Mutating a minibinder against an NADPH-dependent FMN reductase

The target is NADPH-dependent FMN reductase from Patulibacter, or possibly one domain of it.

Target sequence: MLRIQVLLASTRSKRFGERAAAWAMDRLDRRDDLRAELVDLREHPLPLYDLAVAPAHAGRTYPDDATAAWAGLVDGADGYVVVTPEYNHGYPAALKNALDHVSVELQRKPVAFVGYGGVGGARAVEQLRQVAVELEMAPLRHAVHVLPDLLVPALKAAAFDVEMLAPLDPKLDRLAADLVWWASALQTARAGT

Starting binder sequence: SAEDIEAIGKELADYVEYLNTDEAGLSNAQKYEKFVAYFRDLLKQYGMNDEEFIELVADEMFS

Predicted starting complex, target first:
């Protein structure tokens, strides 16, 4: 059973990301070829990156409990879905900081993106693809972008219903199918070395 | 109505695209102010007045 983590990147108090992540979790939970887990970065605080030994050389061993726990958490996944807004044309600082704390734990694993916002987080997603390449991950071609035509009605609702994002279901289903293919292939490859 | 909010969302999507393709060098503050003014006016056309909703949407669009 493939383990997929949905990374909720925004730590803002009034974040749409909770809603997009709930929708993504609901779709992924309908599959029988993966197990999805929500990982909310707000629940995993890390200090600003200050490690004396670069994570690439740490061998999954870290000097502080917060970093060790975070590294252990993400090491357990076979692939990732990052749910992200766009802040100042980029992705959230909390996500950059979390990624800077790990290395081998992410290597040879696929990552896909659900962006949201005025342009669907498009610029943030493209910057994250470059970071994923450097971390030796496999950033996937298919992404979901939640644009104002769906974002605005969802924000108006007193209570969020995942069906408000249902027009995007086919795109998320395509993303998930590709993610399973890559995660399975790379899991086998990691096991063979 | 739900139908009105959906129509508003589609119009706002088009306006955001316009604001982001403007090569005149609008700052984020300028885009925010133009978006809020446009959205307020659009809501009035649909018989709505909801400053809290305008701010919630603008904050998500222009963070």
């Amino acid at each position: 059973m493939l383990r997929i983590q949905v990374l909720l990147a925004s730590t803002r108090s009034k974040r749409f990301g909770e809603r997009a992540a709930a929708w993504a979790m609901d779709r992924l939970d309908r599959r029988d070829d993966l197990r999805a887990e929500l990982v909310d970065l707000r629940e995993h605080p890390l200090p600003l990156y200050d490690l004396a030994v670069a994570p690439a050389h740490a061998g999954r061993t870290y000097p502080d409990d917060a970093t060790a726990a975070w590294a252990g958490l993400v090491d357990g996944a076979d692939g990732y879905v990052v749910v992200t807004p766009e802040y100042n044309h980029g992705y959230p600082a909390a996500l950059k900081n979390a990624l800077d704390h790990v290395s081998v734990e992410l290597q040879r694993k696929p990552v896909a993106f659900v962006g949201y916002g005025g342009v669907g987080g498009a610029r943030a997603v493209e910057q994250l693809r470059q970071v994923a390449v450097e971390l030796e991950m496999a950033p996937l071609r298919h992404a979901v972008h939640v644009l104002p035509d769906l974002l605005v009605p969802a924000l108006k609702a007193a209570a969020f219903d995942v069906e408000m994002l249902a027009p995007l279901d086919p795109k998320l289903d395509r993303l998930a199918a590709d993610l399973v293919w890559w995660a399975s292939a790379l899991q086998t490859a990691r096991a063979g070395t | 109505s739900a139908e009105d909010i959906e129509a508003i969302g589609k119009e706002l999507a088009d306006y955001v695209e316009y604001l982001n393709t403007d090569e005149a060098g609008l700052s984020n503050a300028q885009k925010y102010e133009k978006f809020v003014a446009y959205f307020r006016d659009l809501l009035k056309q649909y018989g709505m007045n909801d400053e809290e909703f305008i701010e919630l949407v603008a904050d998500e669009m222009f963070s």

Every structure and binding outcome described here is a computer prediction, not a measurement.

1. Q: What happens when Ile5, in the binder's first helix, is changed to Met?

A: The mutation is predicted to be tolerated, with no real gain, so the starting design stays the incumbent. Like Ile, Met packs against target Pro153 and Lys156, as suits a nonpolar chain beside a proline ring and a lysine's hydrocarbon stem. Elsewhere, the binder picks up contacts with target Asp149 and gives up some with Val152 and Gly118.

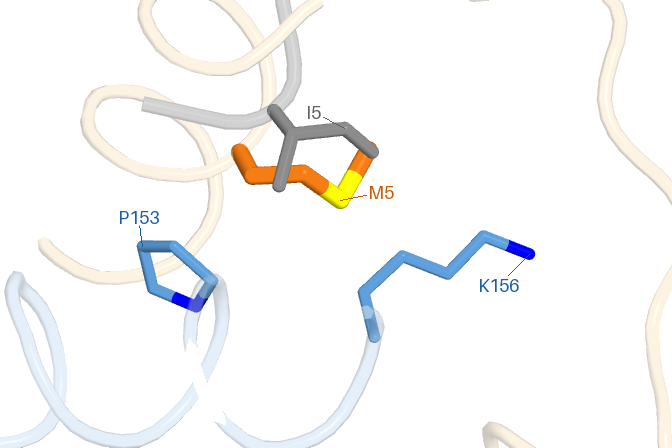
Ile5 to Met beside target Pro153 and Lys156, with the old side chain gray, the new one orange and target residues blue. Here and below, any dashes link polar atoms that lie close in one sampled model; only those that persist from model to model count as bonds in the text.

2. Q: How does Asp50 to Trp, in a binder loop, fare?

A: It comes out far behind in the prediction. Asp50 forms a salt bridge with target Lys156, whereas the variant cannot be placed reliably on the target. Trp is bulky and has no charge to offer the lysine, and either property could be responsible.

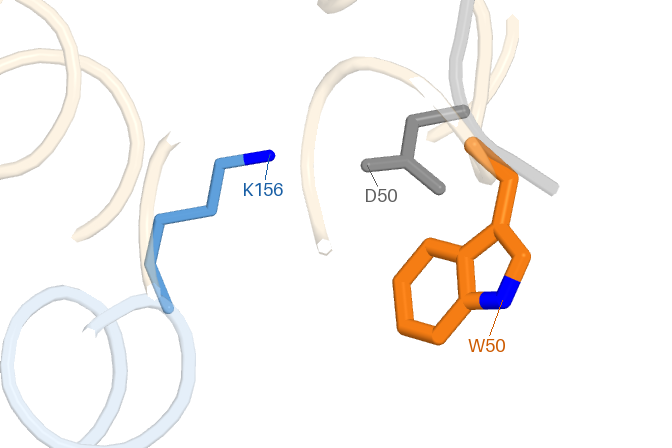
Asp50 to Trp near target Lys156, with the variant overlaid on the earlier design's pose.

3. Q: What about Ile5 to Val together with Val57 to His, in the binder's third helix?

A: This variant is predicted to bind much worse, and its position on the target is uncertain. In the incumbent, Ile5 rests on target Pro153 and Lys156, and Val57 on Val152 and Leu155. Val shortens the first side chain, while His brings a polar ring to a hydrophobic patch. Their effects cannot be separated.

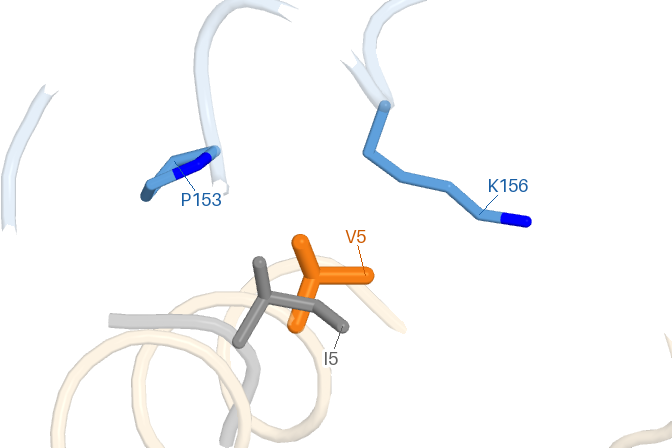
Ile5 to Val, shown with target Pro153 and Lys156.

4. Q: What does the binder mutation Ile5 to Lys do?

A: The modelled interface deteriorates. Lys5 still touches target Pro153 but loses the packing on Lys156, plausibly because the positive charges repel. New salt bridges elsewhere, from binder Glu52 to target Lys14 and from binder Asp59 to target Arg12, do not make up the difference.

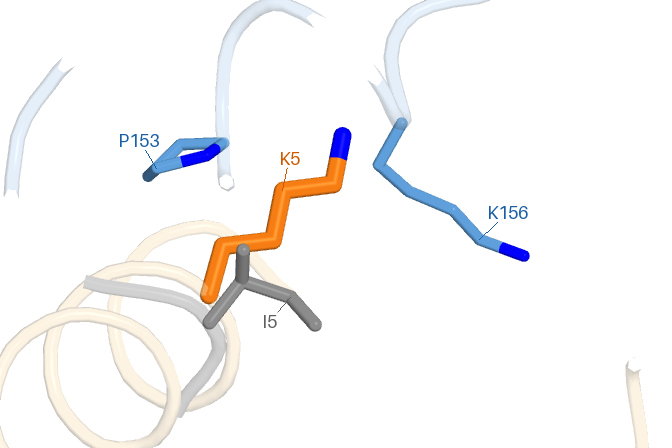
Ile5 to Lys next to target Pro153 and Lys156.

5. Q: How do Met61 to Asn and Ser63 to Ala, at the binder's C-terminal end, work out?

A: The pair is predicted to be very damaging, leaving no dependable binding pose. Met61 normally packs against target Gly118, Pro148 and Leu151. Ser63 hydrogen-bonds to target Arg12, leans on Tyr87 and makes a backbone hydrogen bond with Asn88. Asn brings polarity to a largely nonpolar site and Ala removes a hydroxyl, so either could contribute.

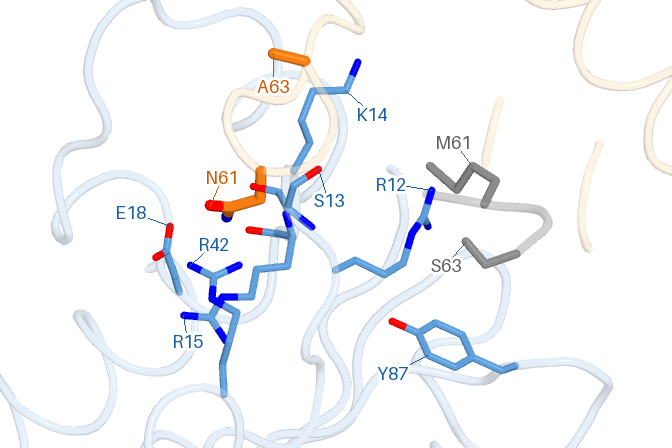
Met61 to Asn and Ser63 to Ala, superimposed on the earlier pose, with target residues including Arg12, Lys14 and Tyr87.

6. Q: And Ile5 to Val with Leu12 to Lys, both in the binder's first helix?

A: The variant is far inferior by the score, and how it would dock is unclear. Binder Leu12 packs on target Val152 in the incumbent, so Lys may put a charge against a hydrophobic surface. Val5, with less reach toward target Pro153 and Lys156, also appears in variant 3 and remains a suspect too.

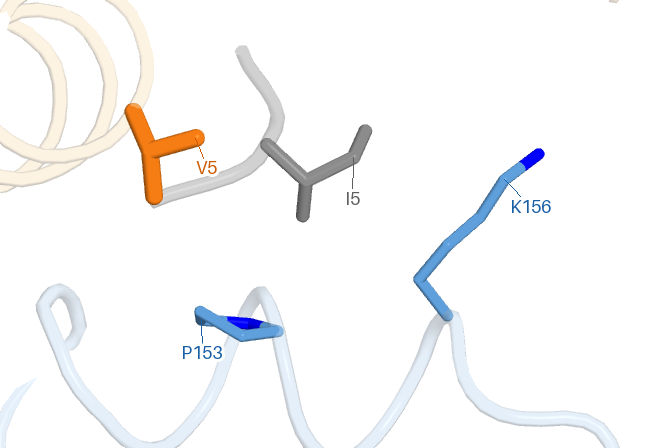
Ile5 to Val by target Pro153 and Lys156, with the variant placed on the earlier pose.

7. Q: What follows from Val57 to Phe and Glu60 to Tyr in the binder's third helix?

A: Binding is predicted to be much worse, with no trustworthy model of the complex. Val57 sits against target Val152 and Leu155, while Glu60 hydrogen-bonds to the backbone of target Phe16 and packs on Phe16 and Leu155. The aromatic rings may crowd this face, or the loss of Glu's carboxylate may matter.

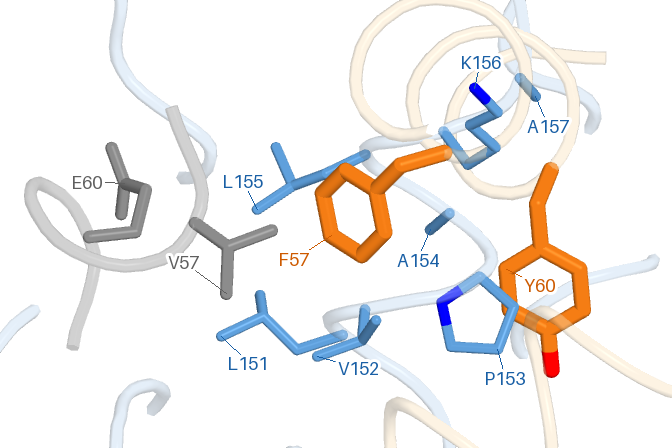
Val57 to Phe and Glu60 to Tyr, overlaid on the earlier pose, beside target Leu151 through Ala157.

8. Q: What is the effect of Phe53 to His in that same binder helix?

A: The variant comes out about level in the prediction and is not kept. Phe53 packs on target Val152, Leu155 and Lys156. His retains only Lys156, but adds a hydrogen bond to its backbone. That bond, with a new salt bridge from binder Asp59 to target Arg12, may offset the lost packing, which includes that of binder Ile5.

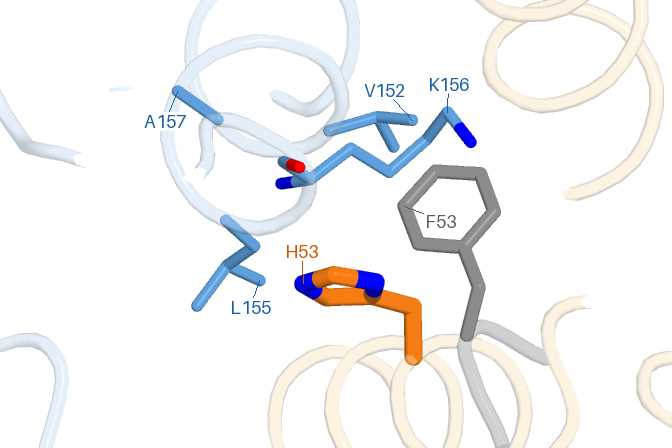
Phe53 to His with target Val152, Leu155, Lys156 and Ala157.

9. Q: How does Met61 to Lys in the binder turn out?

A: It is predicted to be severely damaging, and no convincing pose emerges. Lys resembles Met in length and flexibility, but ends in a charge. The site formed by target Gly118, Pro148 and Leu151 probably offers little to compensate for taking that charge out of water.

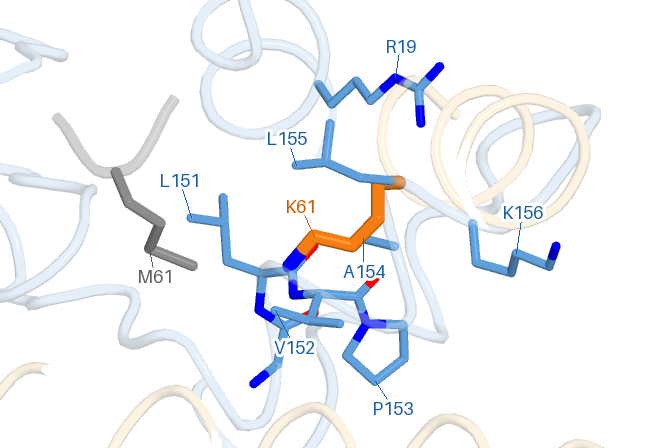
Met61 to Lys, superimposed on the earlier pose, with target Arg19 and Leu150 through Lys156.

10. Q: And Met61 to Leu in the binder?

A: The modelled interface improves, making this variant the incumbent. Leu keeps the packing on target Pro148 and Leu151 and trades Gly118 for Gly117. Binder Ala13, Leu56 and Glu60 also gain contacts with target Asp149, Lys14 and Tyr116, respectively. A branched, less flexible hydrophobic side chain seems to fit this site better than Met.

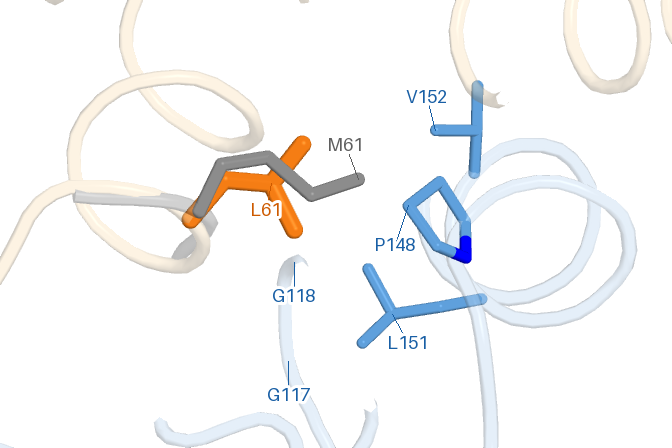
Met61 to Leu among target Gly117, Gly118, Pro148, Leu151 and Val152.

11. Q: What comes of Val16 to Asp and Glu52 to Asp, in the binder's first and third helices?

A: Together they come out well behind the incumbent in the prediction, a large drop. Binder Val16 packs on target Gly118 and Pro148, but Asp16 only grazes Gly118. Position 52 loses its faint contact with target Lys14, and binder Leu61 comes away from target Leu151. A charge on the nonpolar patch at position 16 is the likelier cause, though it is not tested alone.

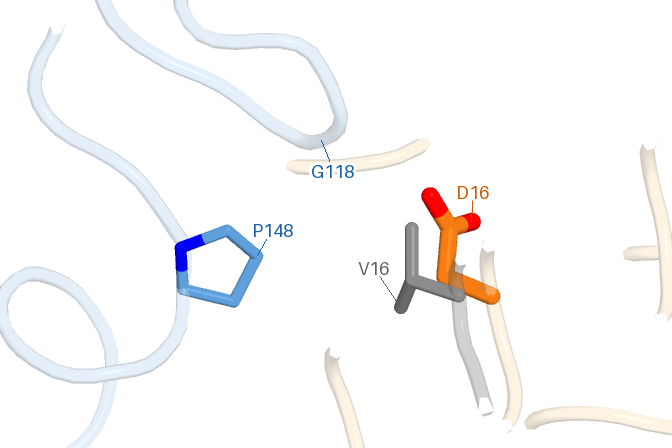
Val16 to Asp near target Gly118 and Pro148.

12. Q: What does Leu12 to Ala do in the binder's first helix?

A: It is predicted to be advantageous and is carried forward alongside Leu61. Leu12 packs on target Val152, which Ala hardly reaches. Binder Phe39 now meets Val152, Met48 meets target Lys156 and Leu61 regains target Gly118, although binder Phe53 and Glu60 lose some packing. The smaller side chain may let its neighbours settle more closely against the target.

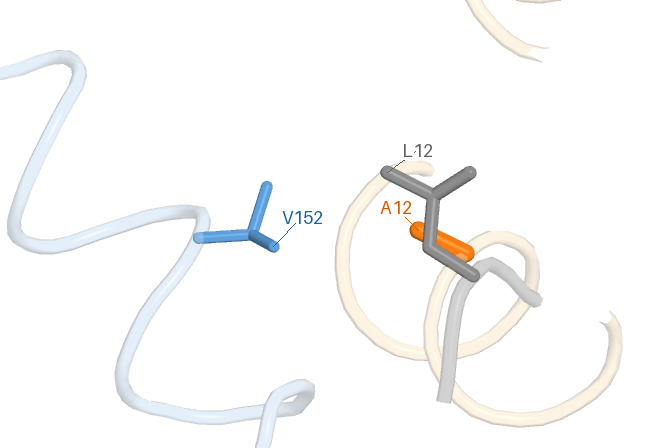
Leu12 to Ala opposite target Val152.

13. Q: How does the binder fare with Ile5 to Tyr plus Asp50 to Gln?

A: It is predicted to bind worse. Tyr5 preserves the packing on target Pro153 and Lys156, but neutral Gln50 gives up the salt bridge to Lys156 and finds no lasting partner. Binder Met48 also leaves Lys156, and Leu61 leaves target Gly117. The missing charge pair is a plausible cause, but Tyr may share the responsibility.

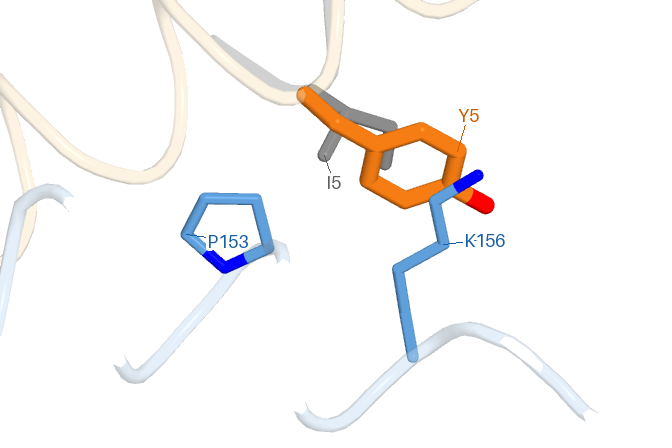
Ile5 to Tyr alongside target Pro153 and Lys156.

14. Q: What about Glu52 to Asn in the binder's third helix?

A: The mutation is predicted to be tolerated without benefit, and the incumbent stands. Glu52 has a salt bridge with target Lys14 in the incumbent, whereas Asn makes no consistent contact. That bridge comes and goes between models and appears to contribute little.

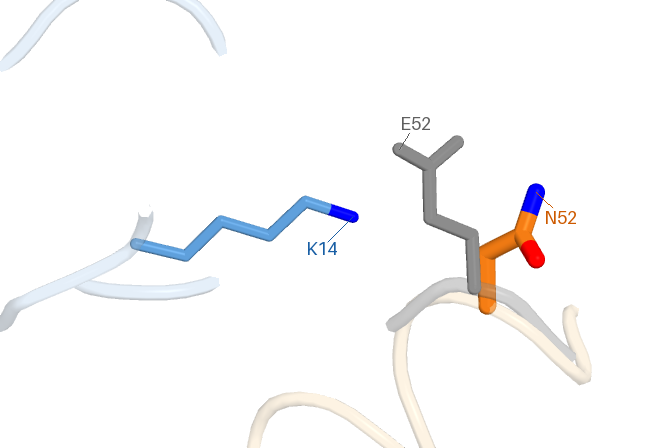
Glu52 to Asn near target Lys14.

15. Q: What happens with Gly9 to Asp in the binder's first helix?

A: The modelled interface deteriorates sharply. Gly9 lightly brushes target Pro148, Asp149, Val152 and Pro153. Asp packs on Pro153 and forms a salt bridge with target Lys156, but binder Ile5 loses its hold on both, and binder Phe39 loses target Val152. Glycine's lack of a side chain probably allows a close approach that is worth more than the new bridge.

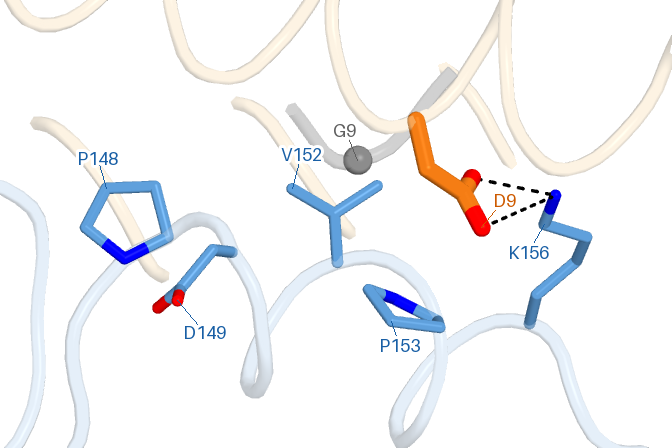
Gly9 to Asp facing target Pro148, Asp149, Val152, Pro153 and Lys156.

16. Q: What is the result of Ser1 to Gly, at the binder's N-terminus, combined with Ile5 to Met?

A: The variant comes out ahead in the prediction and becomes the incumbent. Neither Ser1 nor Gly1 makes a stable target contact. Met5 keeps target Pro153 and Lys156 and also reaches Val152, which binder Phe53 touches again. Met alone is neutral in variant 1, so the gain may depend on Ala12 and Leu61, or on Gly1 in a way the contacts do not explain.

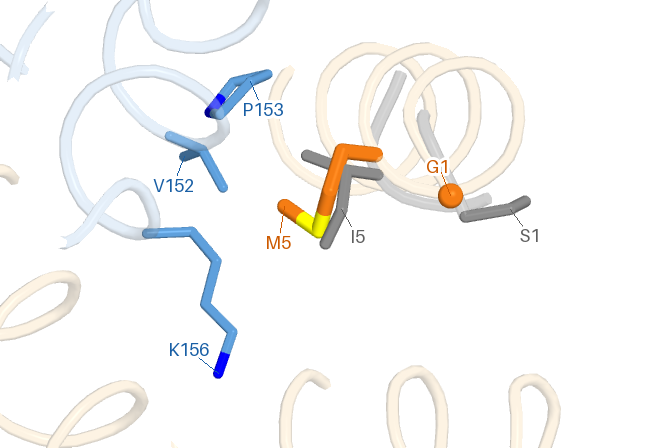
Ser1 to Gly and Ile5 to Met, with target Val152, Pro153 and Lys156.

This last variant is the best overall and is predicted to bind far better than the starting design, with a confidently modelled interface. It carries Ser1 to Gly, Ile5 to Met, Leu12 to Ala and Met61 to Leu.

Final binder sequence: GAEDMEAIGKEAADYVEYLNTDEAGLSNAQKYEKFVAYFRDLLKQYGMNDEEFIELVADELFS

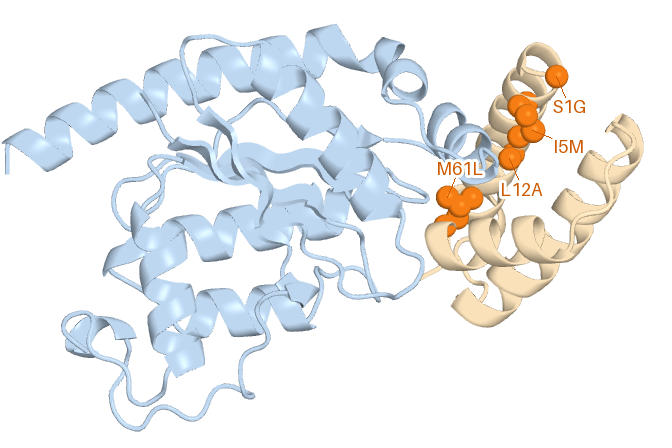
The final complex, with the target pale blue, the binder pale orange and side chains that differ from the start as orange spheres.

For this target, the predictions favor nonpolar packing along the helical surface from Pro148 to Lys156. Binder Met5, Phe39, Phe53, Leu56 and Val57 together cover target Val152, Pro153 and Leu155, with His an acceptable substitute at 53. Binder Leu61 and Val16 cover the patch around target Gly118 and Pro148. Small residues are favored where the first helix comes close, namely Gly at 9 and Ala at 12.

The favored design also keeps polar anchors, although their individual value is less certain. Binder Asp50 pairs with target Lys156, Glu60 with target Arg12 and the Phe16 backbone, and Ser63 with target Arg12 and Asn88. The charge on binder Glu52 looks dispensable.

The predictions argue against Lys at binder positions 5 and 61, Asp at 9 and Trp at 50. Paired mutations suggest, less firmly, avoiding charges at 12 and 16, polar residues at 57 and 61, and aromatic rings at 57 and 60. An extra salt bridge is not expected to repay the loss of close packing.